Target, a bacterial acylphosphatase: MAVKSYKAVIKGIVQGVNFRNFTKLEADRIGIKGYVRNTADGHVEAFLEGEEDLIREIVSIVHTGPLHSTVNEVKLYEQKNLSNFKDFKVIR

Starting antibody Fv: VH: EVTLKESGPALVKPTQTLTLTCTFSGFSLSTSRVIAGWIRQPPGKALEWLANINEYDNKVYNPSLKNRLTISKDTSKNQVVLTMTNMDPVDTATYYCARTFRGAFAVWGQGTMVTVSS VL: DIQMTQSPSSLSASVGDRVTITCLASEDVYFFLAWYQQKPGKAPKLLIYAASRLQSGVPSRFSGSGSGTDYTLTISSLQPEDFATYYCQQVNYYPRTFGGGTKVEIK

This is the structural model for those sequences.
């Protein structure tokens, strides 16, 4: 399977509900590299880099979200170039 | 093992309000991280999504039903309740409750047939 | 609202045949797509979530594929117990919307 890079924009009640830490824990468990951050307009943005099957798994997990979240939609944008992330980080 | 069970009247007259109850077993709604929902299916026809409710009582309804629906949760009874006003013969269907996994409806009740007729 | 167009509406096939059912979404659903099997008089059963992920307890002859607006359910070797109606559903947007169903009949 090819390594791919995606930007995910996650909309809903997703800030202030431990969403970023939830995403990091699942990304580390699955082996996805990248980062996750809160956006100024109230969303969560994640960059996800790994095998496409693993990206599909992490995206399905984050669509459910952690306790107390509501995920109304997720948009995925395949990135033209890999960023070659070495780990997965929470960014503010 | 999680199971869901729908209950409510089998027969409703036109214009009456339908109230359906979904009882969860093996799963606690007060601590759940999942969305519960209602889906209906007229005889011989496709499935139609009605409403979802999450752990925060955030509720989302099918807009085609024009404020006829109310979904609520009674965590003390481990139940999700659907109310549908102004019933019409075209609302005759099997009504299912379900809970989600990864966005999809993974566990369904057996369904309850509701007939709307004079 | 996202319209889900399933095809064919029905098909007949023999035991052992490869069966393919398609589902077209009116907009990109970003592989947030589920497939369900429903037998007469029974509740739907989840087969596939996230377009390609097999639900626990579902036989491996079922598979899902696709991306964007185009999705496919495949049964690699049809069995007698696979006589059912199959539905797709997008789960990325509200309202959640189902396809019209595909009735699979065994010859």
């Amino acid at each position: 399977m090819a390594v791919k890079s995606y930007k995910a924009v996650i909309k809903g009640i997703v800030q202030g509900v431990n969403f970023r830490n939830f995403t990091k824990l699942e990304a580390d468990r699955i082996g996805i590299k990248g980062y996750v951050r809160n956006t100024a307009d109230g969303h969560v943005e994640a960059f996800l880099e790994g095998e496409e099957d693993l990206i599909r798994e992490i995206v399905s997990i984050v669509h459910t979200g952690p306790l107390h979240s509501t995920v109304n939609e997720v948009k995925l944008y395949e990135q033209k170039n890999l960023s070659n992330f070495k780990d997965f980080k929470v960014i503010r | 093992e999680v199971t869901l069970k729908e209950s409510g009247p089998a027969l409703v007259k036109p214009t009456q309000t339908l109230t359906l109850t979904c009882t969860f077993s093996g799963f606690s709604l007060s601590t759940s991280r999942v969305i519960a929902g209602w889906i209906r299916q007229p005889p011989g026809k496709a499935l139609e999504w009605l409403a979802n409710i999450n752990e925060y009582d955030n509720k989302v309804y099918n807009p085609s039903l024009k404020n006829r629906l109310t979904i609520s949760k009674d965590t003390s009874k481990n139940q999700v309740v659907l109310t549908m006003t102004n019933m019409d013969p075209v609302d005759t269907a099997t009504y299912y409750c379900a809970r989600t996994f990864r966005g999809a409806f993974a566990v369904w009740g057996q369904g309850t047939m509701v007939t709307v007729s004079s | 609202d996202i319209q889900m167009t399933q095809s064919p509406s029905s098909l007949s096939a023999s035991v052992g045949d490869r069966v393919t059912i398609t589902c077209l979404a009116s907009e990109d659903v970003y592989f947030f797509l589920a497939w369900y099997q429903q037998k007469p008089g029974k509740a739907p059963k989840l087969l596939i979530y996230a377009a390609s992920r097999l639900q626990s307890g579902v036989p491996s002859r079922f598979s899902g594929s696709g991306s964007g607006t185009d999705y496919t359910l495949t049964i690699s070797s049809l069995q007698p117990e696979d006589f059912a109606t199959y539905y797709c559903q997008q789960v990325n947007y509200y309202p959640r919307t189902f396809g019209g169903g595909t009735k699979v009949e065994i010859k």

The site comprised helical target residues (Phe22, Glu26, Arg29 and much of Asp53 to Thr64), a loop from Gly65 to Ser69, and a strand from Thr70 to Leu76. Antibody residues are marked HC or LC for the heavy or light chain and numbered sequentially along each; unmarked residues belong to the target. All structures and binding outcomes were in silico predictions, not measurements. Each round was built on, and compared with, the best design so far, termed the reference.

Round 1 changed LC tyrosine 94 to isoleucine in CDR-L3, where the tyrosine had only grazed Asn72. Predicted target affinity was higher than for the starting design, and the variant became the reference. The isoleucine lightly touched Val71 and Asn72, while HC Ile35 gained contact with Thr64 and HC Asn58 a hydrogen bond to Ser69. The smaller side chain may have let the Fv settle differently.

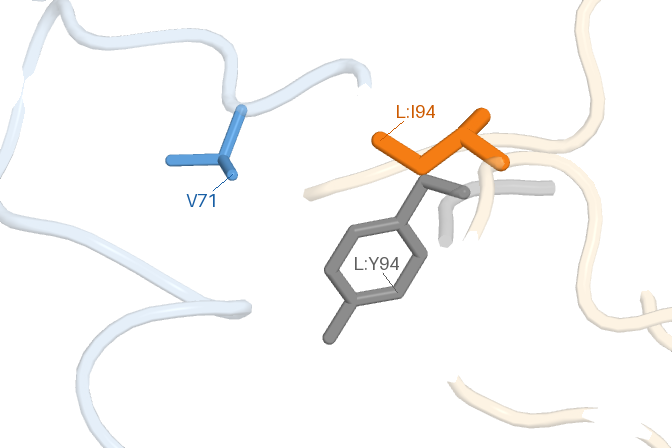
LC tyrosine 94 (gray) to isoleucine (orange) near target Val71 (blue), with the old binder laid onto the new pose. In every panel, a dashed line is a polar contact in that particular model; the text follows the consensus of the predictions, so the two can differ.

Round 2 changed HC arginine 33 to phenylalanine in CDR-H1. The arginine had formed a salt bridge with Glu26 while lying against the like-charged Arg29. The replacement left the modelled association essentially unaltered and was not kept. The phenylalanine merely brushed Arg29, so losing an attraction and a repulsion together may have cancelled out.

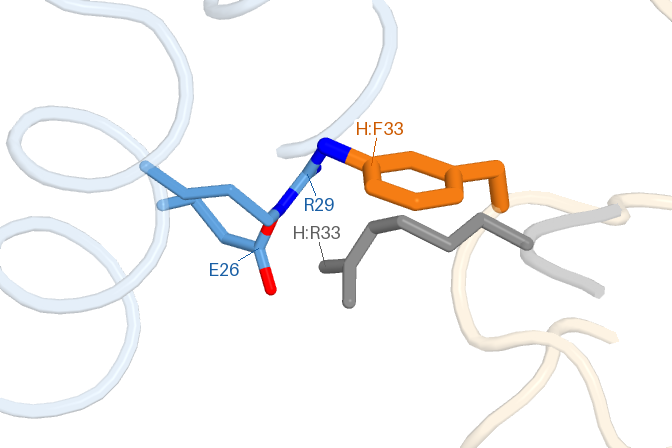
HC arginine 33 to phenylalanine, with Glu26 and Arg29.

Round 3 changed HC glycine 103 to leucine in CDR-H3, where the glycine had scarcely reached Ser60. This variant was predicted to bind far better and became the reference. The leucine packed against Ser60 and His63, probably filling space that glycine had left empty; it may also have made the loop less flexible.

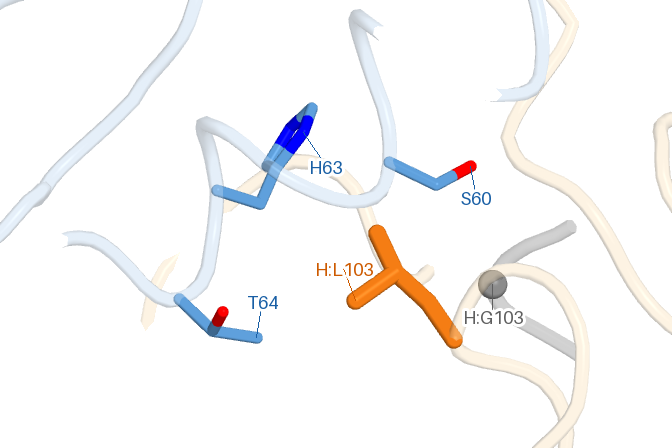
HC glycine 103 to leucine, with Ser60, His63 and Thr64.

Round 4 changed LC asparagine 92 to arginine in CDR-L3. The asparagine had hydrogen-bonded to His63 and the Val74 backbone. Computed affinity was far lower than for the reference, which was retained. The variant could not be placed reliably on the target, so its contacts were unknown. A long, charged side chain plausibly did not fit where a short amide had served two partners.

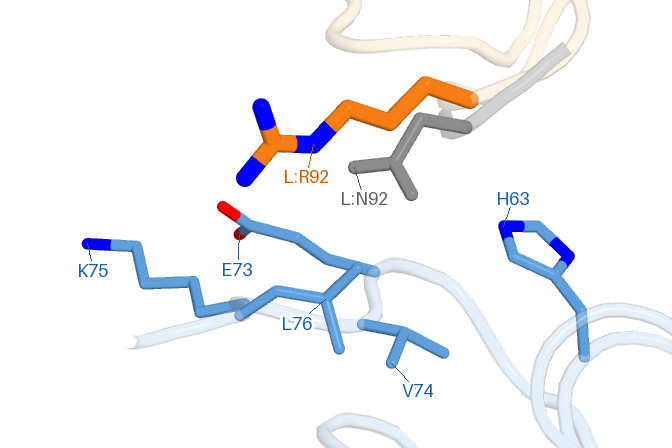
LC asparagine 92 to arginine, with His63 and Glu73 to Leu76.

Round 5 combined HC arginine 102 to lysine in CDR-H3 with LC arginine 53 to glutamate in CDR-L2. HC Arg102 had formed a salt bridge with Asp53 and rested on Arg56 and Glu57; LC Arg53 had lain against the like-charged Arg56. Relative to the reference, the pair weakened the predicted association and was dropped. LC Glu53 formed a salt bridge with Arg56, but HC Lys102 kept only the Glu57 contact. The loss may have outweighed the gain, although the replacements were not separated.

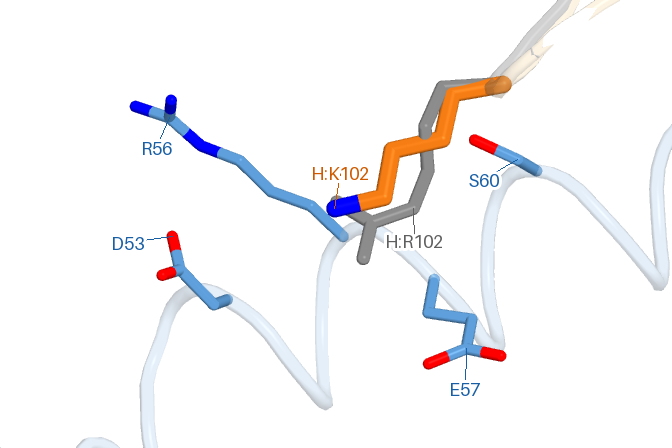
HC arginine 102 to lysine, with Asp53, Arg56, Glu57 and Ser60.

Round 6 paired HC asparagine 54 to lysine in CDR-H2 with HC arginine 102 to glutamine. The asparagine had sat against Thr64, hydrogen-bonding to it and to the Gly65 backbone; the arginine had engaged Asp53, Arg56 and Glu57. The variant was expected to bind worse and was set aside. HC Lys54 contacted Thr64 and bonded to its backbone, HC Gln102 touched Ser60, and HC Tyr56 left Phe22 and Glu26. New LC packing on Glu73 and Val74 apparently did not offset the losses, which included the HC salt bridge to Asp53.

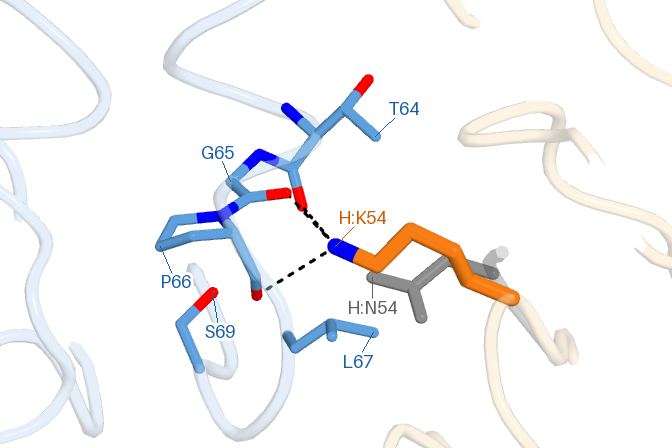
HC asparagine 54 to lysine near Thr64 to Leu67, with the old binder laid onto the new pose.

Round 7 changed LC alanine 50 to leucine in CDR-L2, where the alanine backbone had hydrogen-bonded to Arg56. Predicted affinity was lower, and the reference stood. The leucine leaned on Arg56 without that bond, and hydrogen bonds from HC Asn58 to His68 and LC Ile94 to Asn72 also disappeared. The added bulk may have nudged the interface out of alignment.

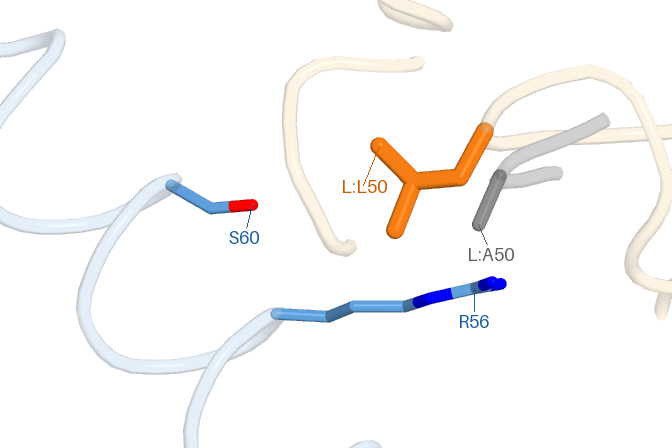
LC alanine 50 to leucine, with Arg56 and Ser60.

Round 8 changed LC asparagine 92 to glutamine, lengthening the amide side chain that had bonded to His63 and the Val74 backbone. The replacement weakened the computed association and was not carried forward. Glutamine preserved both bonds and HC Arg33 gained packing against Arg29, but the backbone bond between LC Ile94 and Asn72 was lost. Accommodating an extra methylene may have displaced CDR-L3.

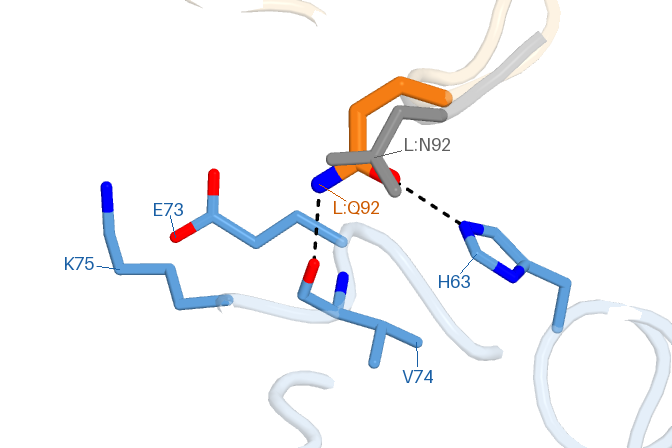
LC asparagine 92 to glutamine, with His63 and Glu73 to Lys75.

Round 9 changed LC phenylalanine 32 to valine in CDR-L1. The ring had rested on Val59, His63 and Leu76. This variant was predicted to bind far worse and was discarded. Valine made no lasting target contact, LC Phe31 lost its packing on Arg56, and HC Asn58 its bond to His68. Although hydrophobic, valine was probably too short to reach this patch.

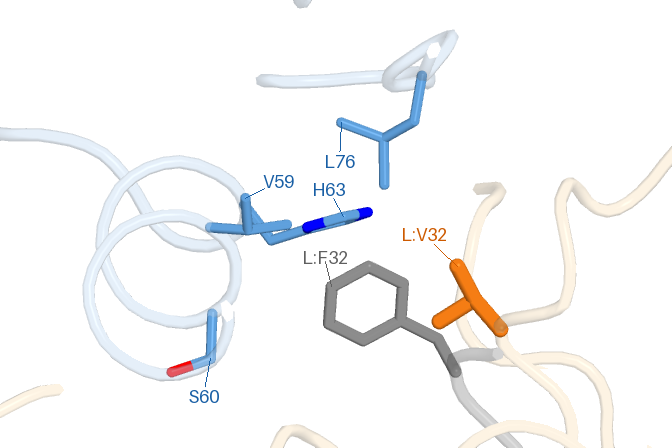
LC phenylalanine 32 to valine, with Val59, Ser60, His63 and Leu76.

Round 10 combined HC asparagine 54 to phenylalanine with LC serine 52 to aspartate in CDR-L2. The asparagine had bonded to Thr64 and Gly65, whereas the serine had no stable target partner. Modelled affinity was higher, and both replacements entered the reference. HC Phe54 lay against Thr64, and salt bridges joined LC Asp52 to Arg56 and LC Glu27 to Lys75, although HC Tyr56 lost its bond to Glu26 and HC Asn58 left Pro66. Aromatic packing, charge pairing or both could have supplied the gain.

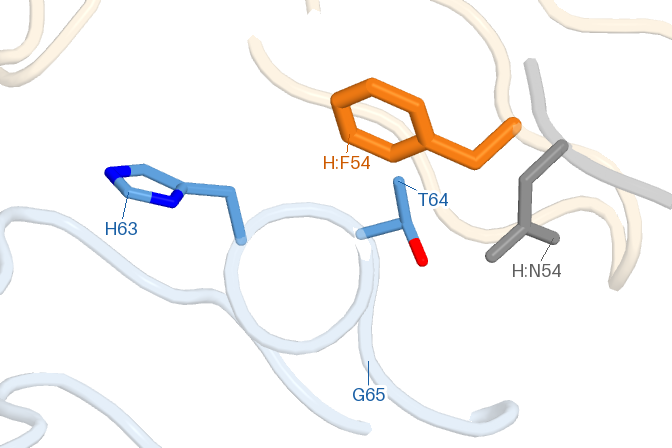
HC asparagine 54 to phenylalanine, with His63, Thr64 and Gly65.

Round 11 paired HC tyrosine 56 to isoleucine in CDR-H2 with LC arginine 53 to lysine. The tyrosine had contacted Phe22; the arginine, still against Arg56, had by then formed a salt bridge with Asp53. Relative to the reference, the pair weakened the predicted association and was dropped. HC Ile56 met Pro66 instead, and LC Lys53 retained only its unfavorable proximity to Arg56. Loss of either the aromatic contact or the salt bridge could have been responsible.

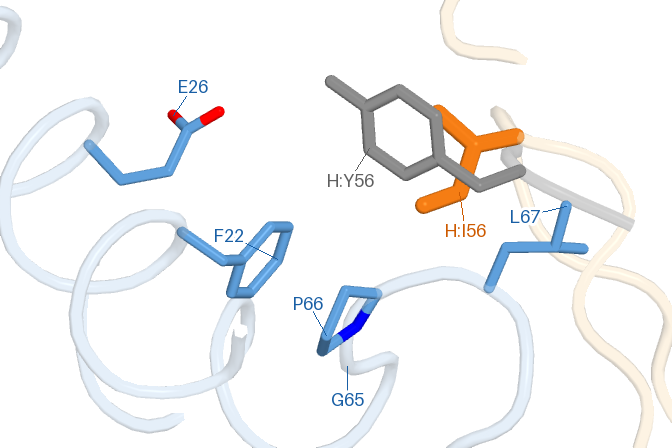
HC tyrosine 56 to isoleucine, with Phe22, Glu26 and Gly65 to Leu67.

Round 12 changed LC tyrosine 30 to aspartate and LC phenylalanine 32 to serine, both in CDR-L1. The tyrosine had covered Lys75 and Leu76, and the phenylalanine Val59, Ser60 and His63. The variant was expected to bind far worse and was not kept. LC Asp30 only skimmed Val74 to Leu76, LC Ser32 hardly reached His63, and the LC Glu27 salt bridge to Lys75 was lost. Given round 9, removing LC Phe32 might alone have sufficed.

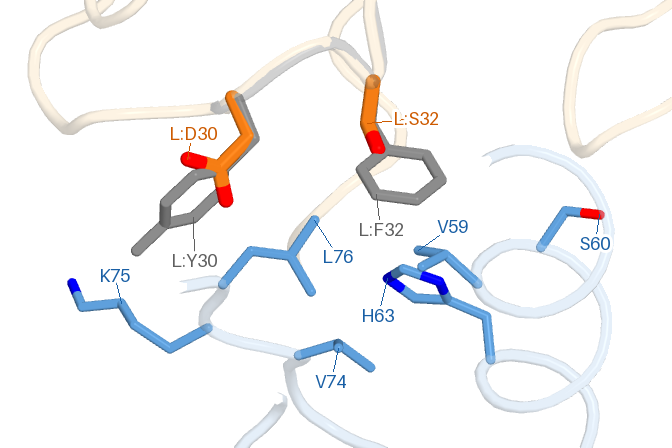
LC tyrosine 30 to aspartate and LC phenylalanine 32 to serine, with Val59, Ser60, His63 and Val74 to Leu76.

Round 13 combined HC lysine 59 to tyrosine in CDR-H2 with LC phenylalanine 32 to tyrosine. The lysine had grazed Thr70, and the phenylalanine had lain on Val59, Ser60 and His63. Computed affinity was lower, and the reference was unchanged. HC Tyr59 remained peripheral, while LC Tyr32 kept the packing and added hydrogen bonds to the Arg56 and Ser60 backbones. HC Asn58 gained a bond to Pro66, but LC Glu27 parted from Lys75. These contacts did not clearly explain the decline, though burying a hydroxyl can cost more than its bonds return.

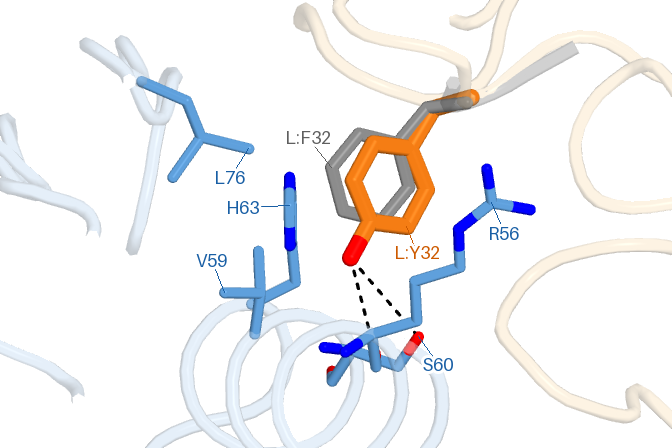
LC phenylalanine 32 to tyrosine, with Arg56, Val59, Ser60 and His63.

Round 14 paired HC asparagine 58 to glycine in CDR-H2 with LC phenylalanine 31 to tyrosine in CDR-L1. The asparagine had bonded to the Thr64 backbone, and the phenylalanine had contacted Arg56 and Leu76. The replacements weakened the modelled association and were set aside. LC Tyr31 kept both contacts, whereas HC Gly58 made no persistent ones and LC Glu27 again lost Lys75. The missing polar interactions were a plausible cause.

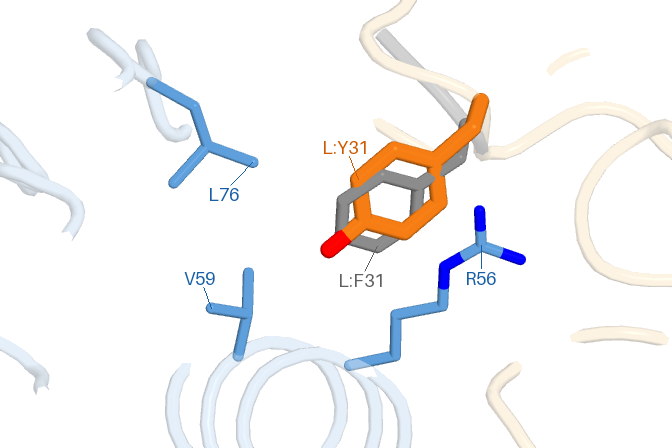
LC phenylalanine 31 to tyrosine, with Arg56, Val59 and Leu76.

Round 15 changed HC glutamate 55 to arginine, at a CDR-H2 position without consistent target contact. The variant was predicted to bind about as well as the reference, which was retained. The arginine only brushed Glu26, and LC Phe32 lost its Ser60 contact. The position was probably too peripheral for its charge to matter much.

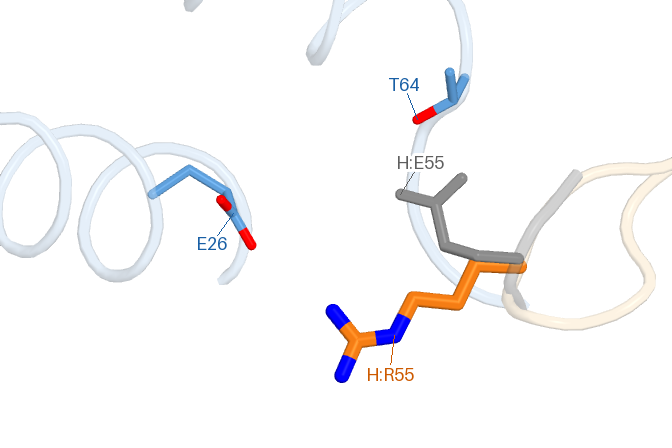
HC glutamate 55 to arginine, with Glu26 and Thr64.

Round 16 changed HC leucine 103 to threonine, where the leucine had rested on Ser60 and His63. Predicted affinity was lower than for the reference, so leucine stayed. Threonine reached both residues, but HC Arg102 lost its salt bridge to Asp53, and HC Arg33 moved away from Arg29. The shorter, more polar side chain probably filled the space less well.

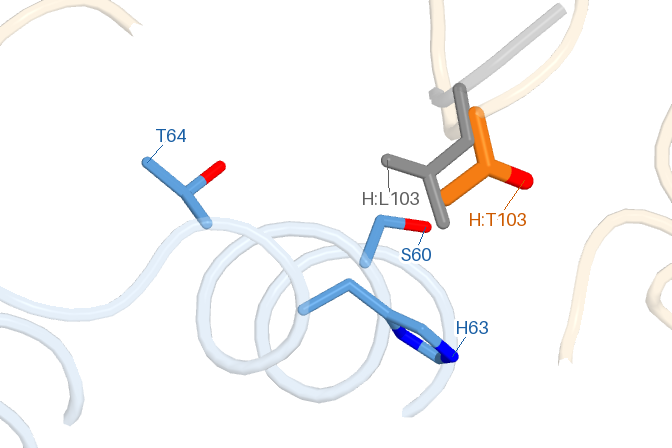
HC leucine 103 to threonine, with Ser60, His63 and Thr64.

Round 17 changed HC phenylalanine 54 to glutamine, where the ring had lain against Thr64. The replacement weakened the computed association and was dropped. Glutamine made only glancing contact with His63 and Thr64, and the salt bridges from HC Arg33 to Glu26 and HC Arg102 to Asp53 disappeared. This suggested that the ring helped seat the HC, without establishing its share of the round 10 gain.

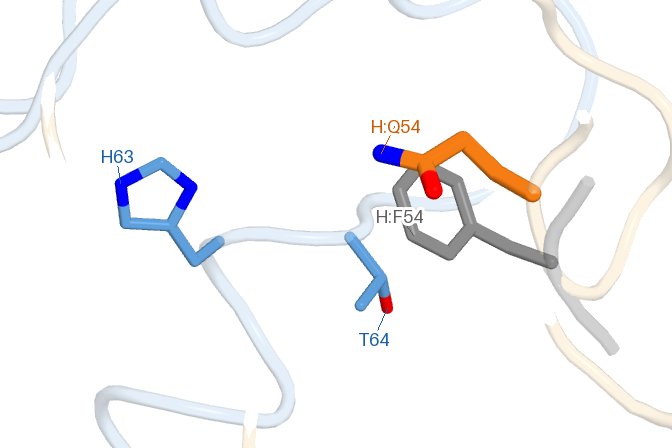
HC phenylalanine 54 to glutamine, with His63 and Thr64.

Round 18 combined HC tyrosine 56 to phenylalanine with HC leucine 103 to threonine. The tyrosine had contacted Phe22, and the leucine Ser60 and His63. The variant was expected to bind far worse and was discarded. The pose shifted: HC Phe56 moved onto Leu67 and His68, HC Thr103 kept only His63, HC Phe54 exchanged Thr64 for Thr70, and HC Arg33 left Glu26 for Gly65. Because the decline exceeded that in round 16, the tyrosine hydroxyl may have helped hold the pose, at least once the leucine was gone.

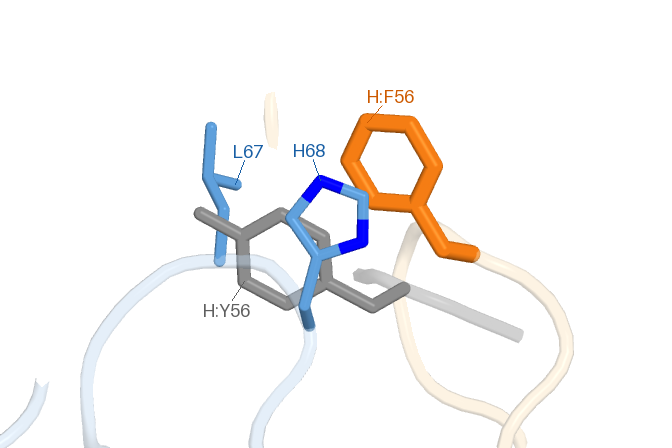
HC tyrosine 56 to phenylalanine near Leu67 and His68, with the old binder laid onto the new pose.

The best design overall was the round 10 variant, carrying HC Phe54, HC Leu103, LC Asp52 and LC Ile94. Its interface was modelled with confidence, and it was predicted to bind far better than the starting Fv.

Its sequence: VH: EVTLKESGPALVKPTQTLTLTCTFSGFSLSTSRVIAGWIRQPPGKALEWLANIFEYDNKVYNPSLKNRLTISKDTSKNQVVLTMTNMDPVDTATYYCARTFRLAFAVWGQGTMVTVSS VL: DIQMTQSPSSLSASVGDRVTITCLASEDVYFFLAWYQQKPGKAPKLLIYAADRLQSGVPSRFSGSGSGTDYTLTISSLQPEDFATYYCQQVNYIPRTFGGGTKVEIK

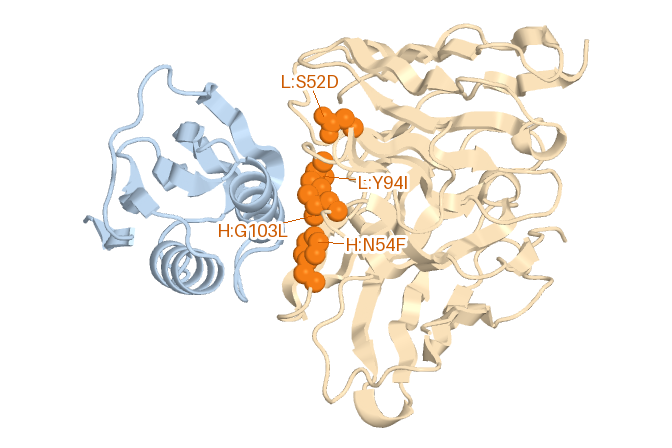
The final complex, with the target in pale blue, the binder in pale orange and side chains that differ from the start as orange spheres.

Taken together, the predictions favored large nonpolar side chains against the target helix from Val59 to Thr64: phenylalanine at LC 32, leucine at HC 103 and phenylalanine at HC 54. Beside the strand, they favored the short amide of LC Asn92, bridging His63 and the Val74 backbone, and isoleucine over tyrosine at LC 94. Near Arg56, they preferred a small residue at LC 50. Paired replacements gave less direct support to arginines at HC 102 and LC 53 facing Asp53, aspartate at LC 52 facing Arg56, HC Tyr56 against Phe22, and HC Asn58 at the Thr64 backbone.

HC 33 and HC 55 each tolerated the one replacement tried. The predictions argued against shrinking LC Phe32 or HC Leu103, exchanging HC Phe54 for a polar amide, lengthening LC Asn92 or enlarging LC Ala50. An added hydrogen bond or salt bridge did not ensure better predicted binding when contacts elsewhere were lost.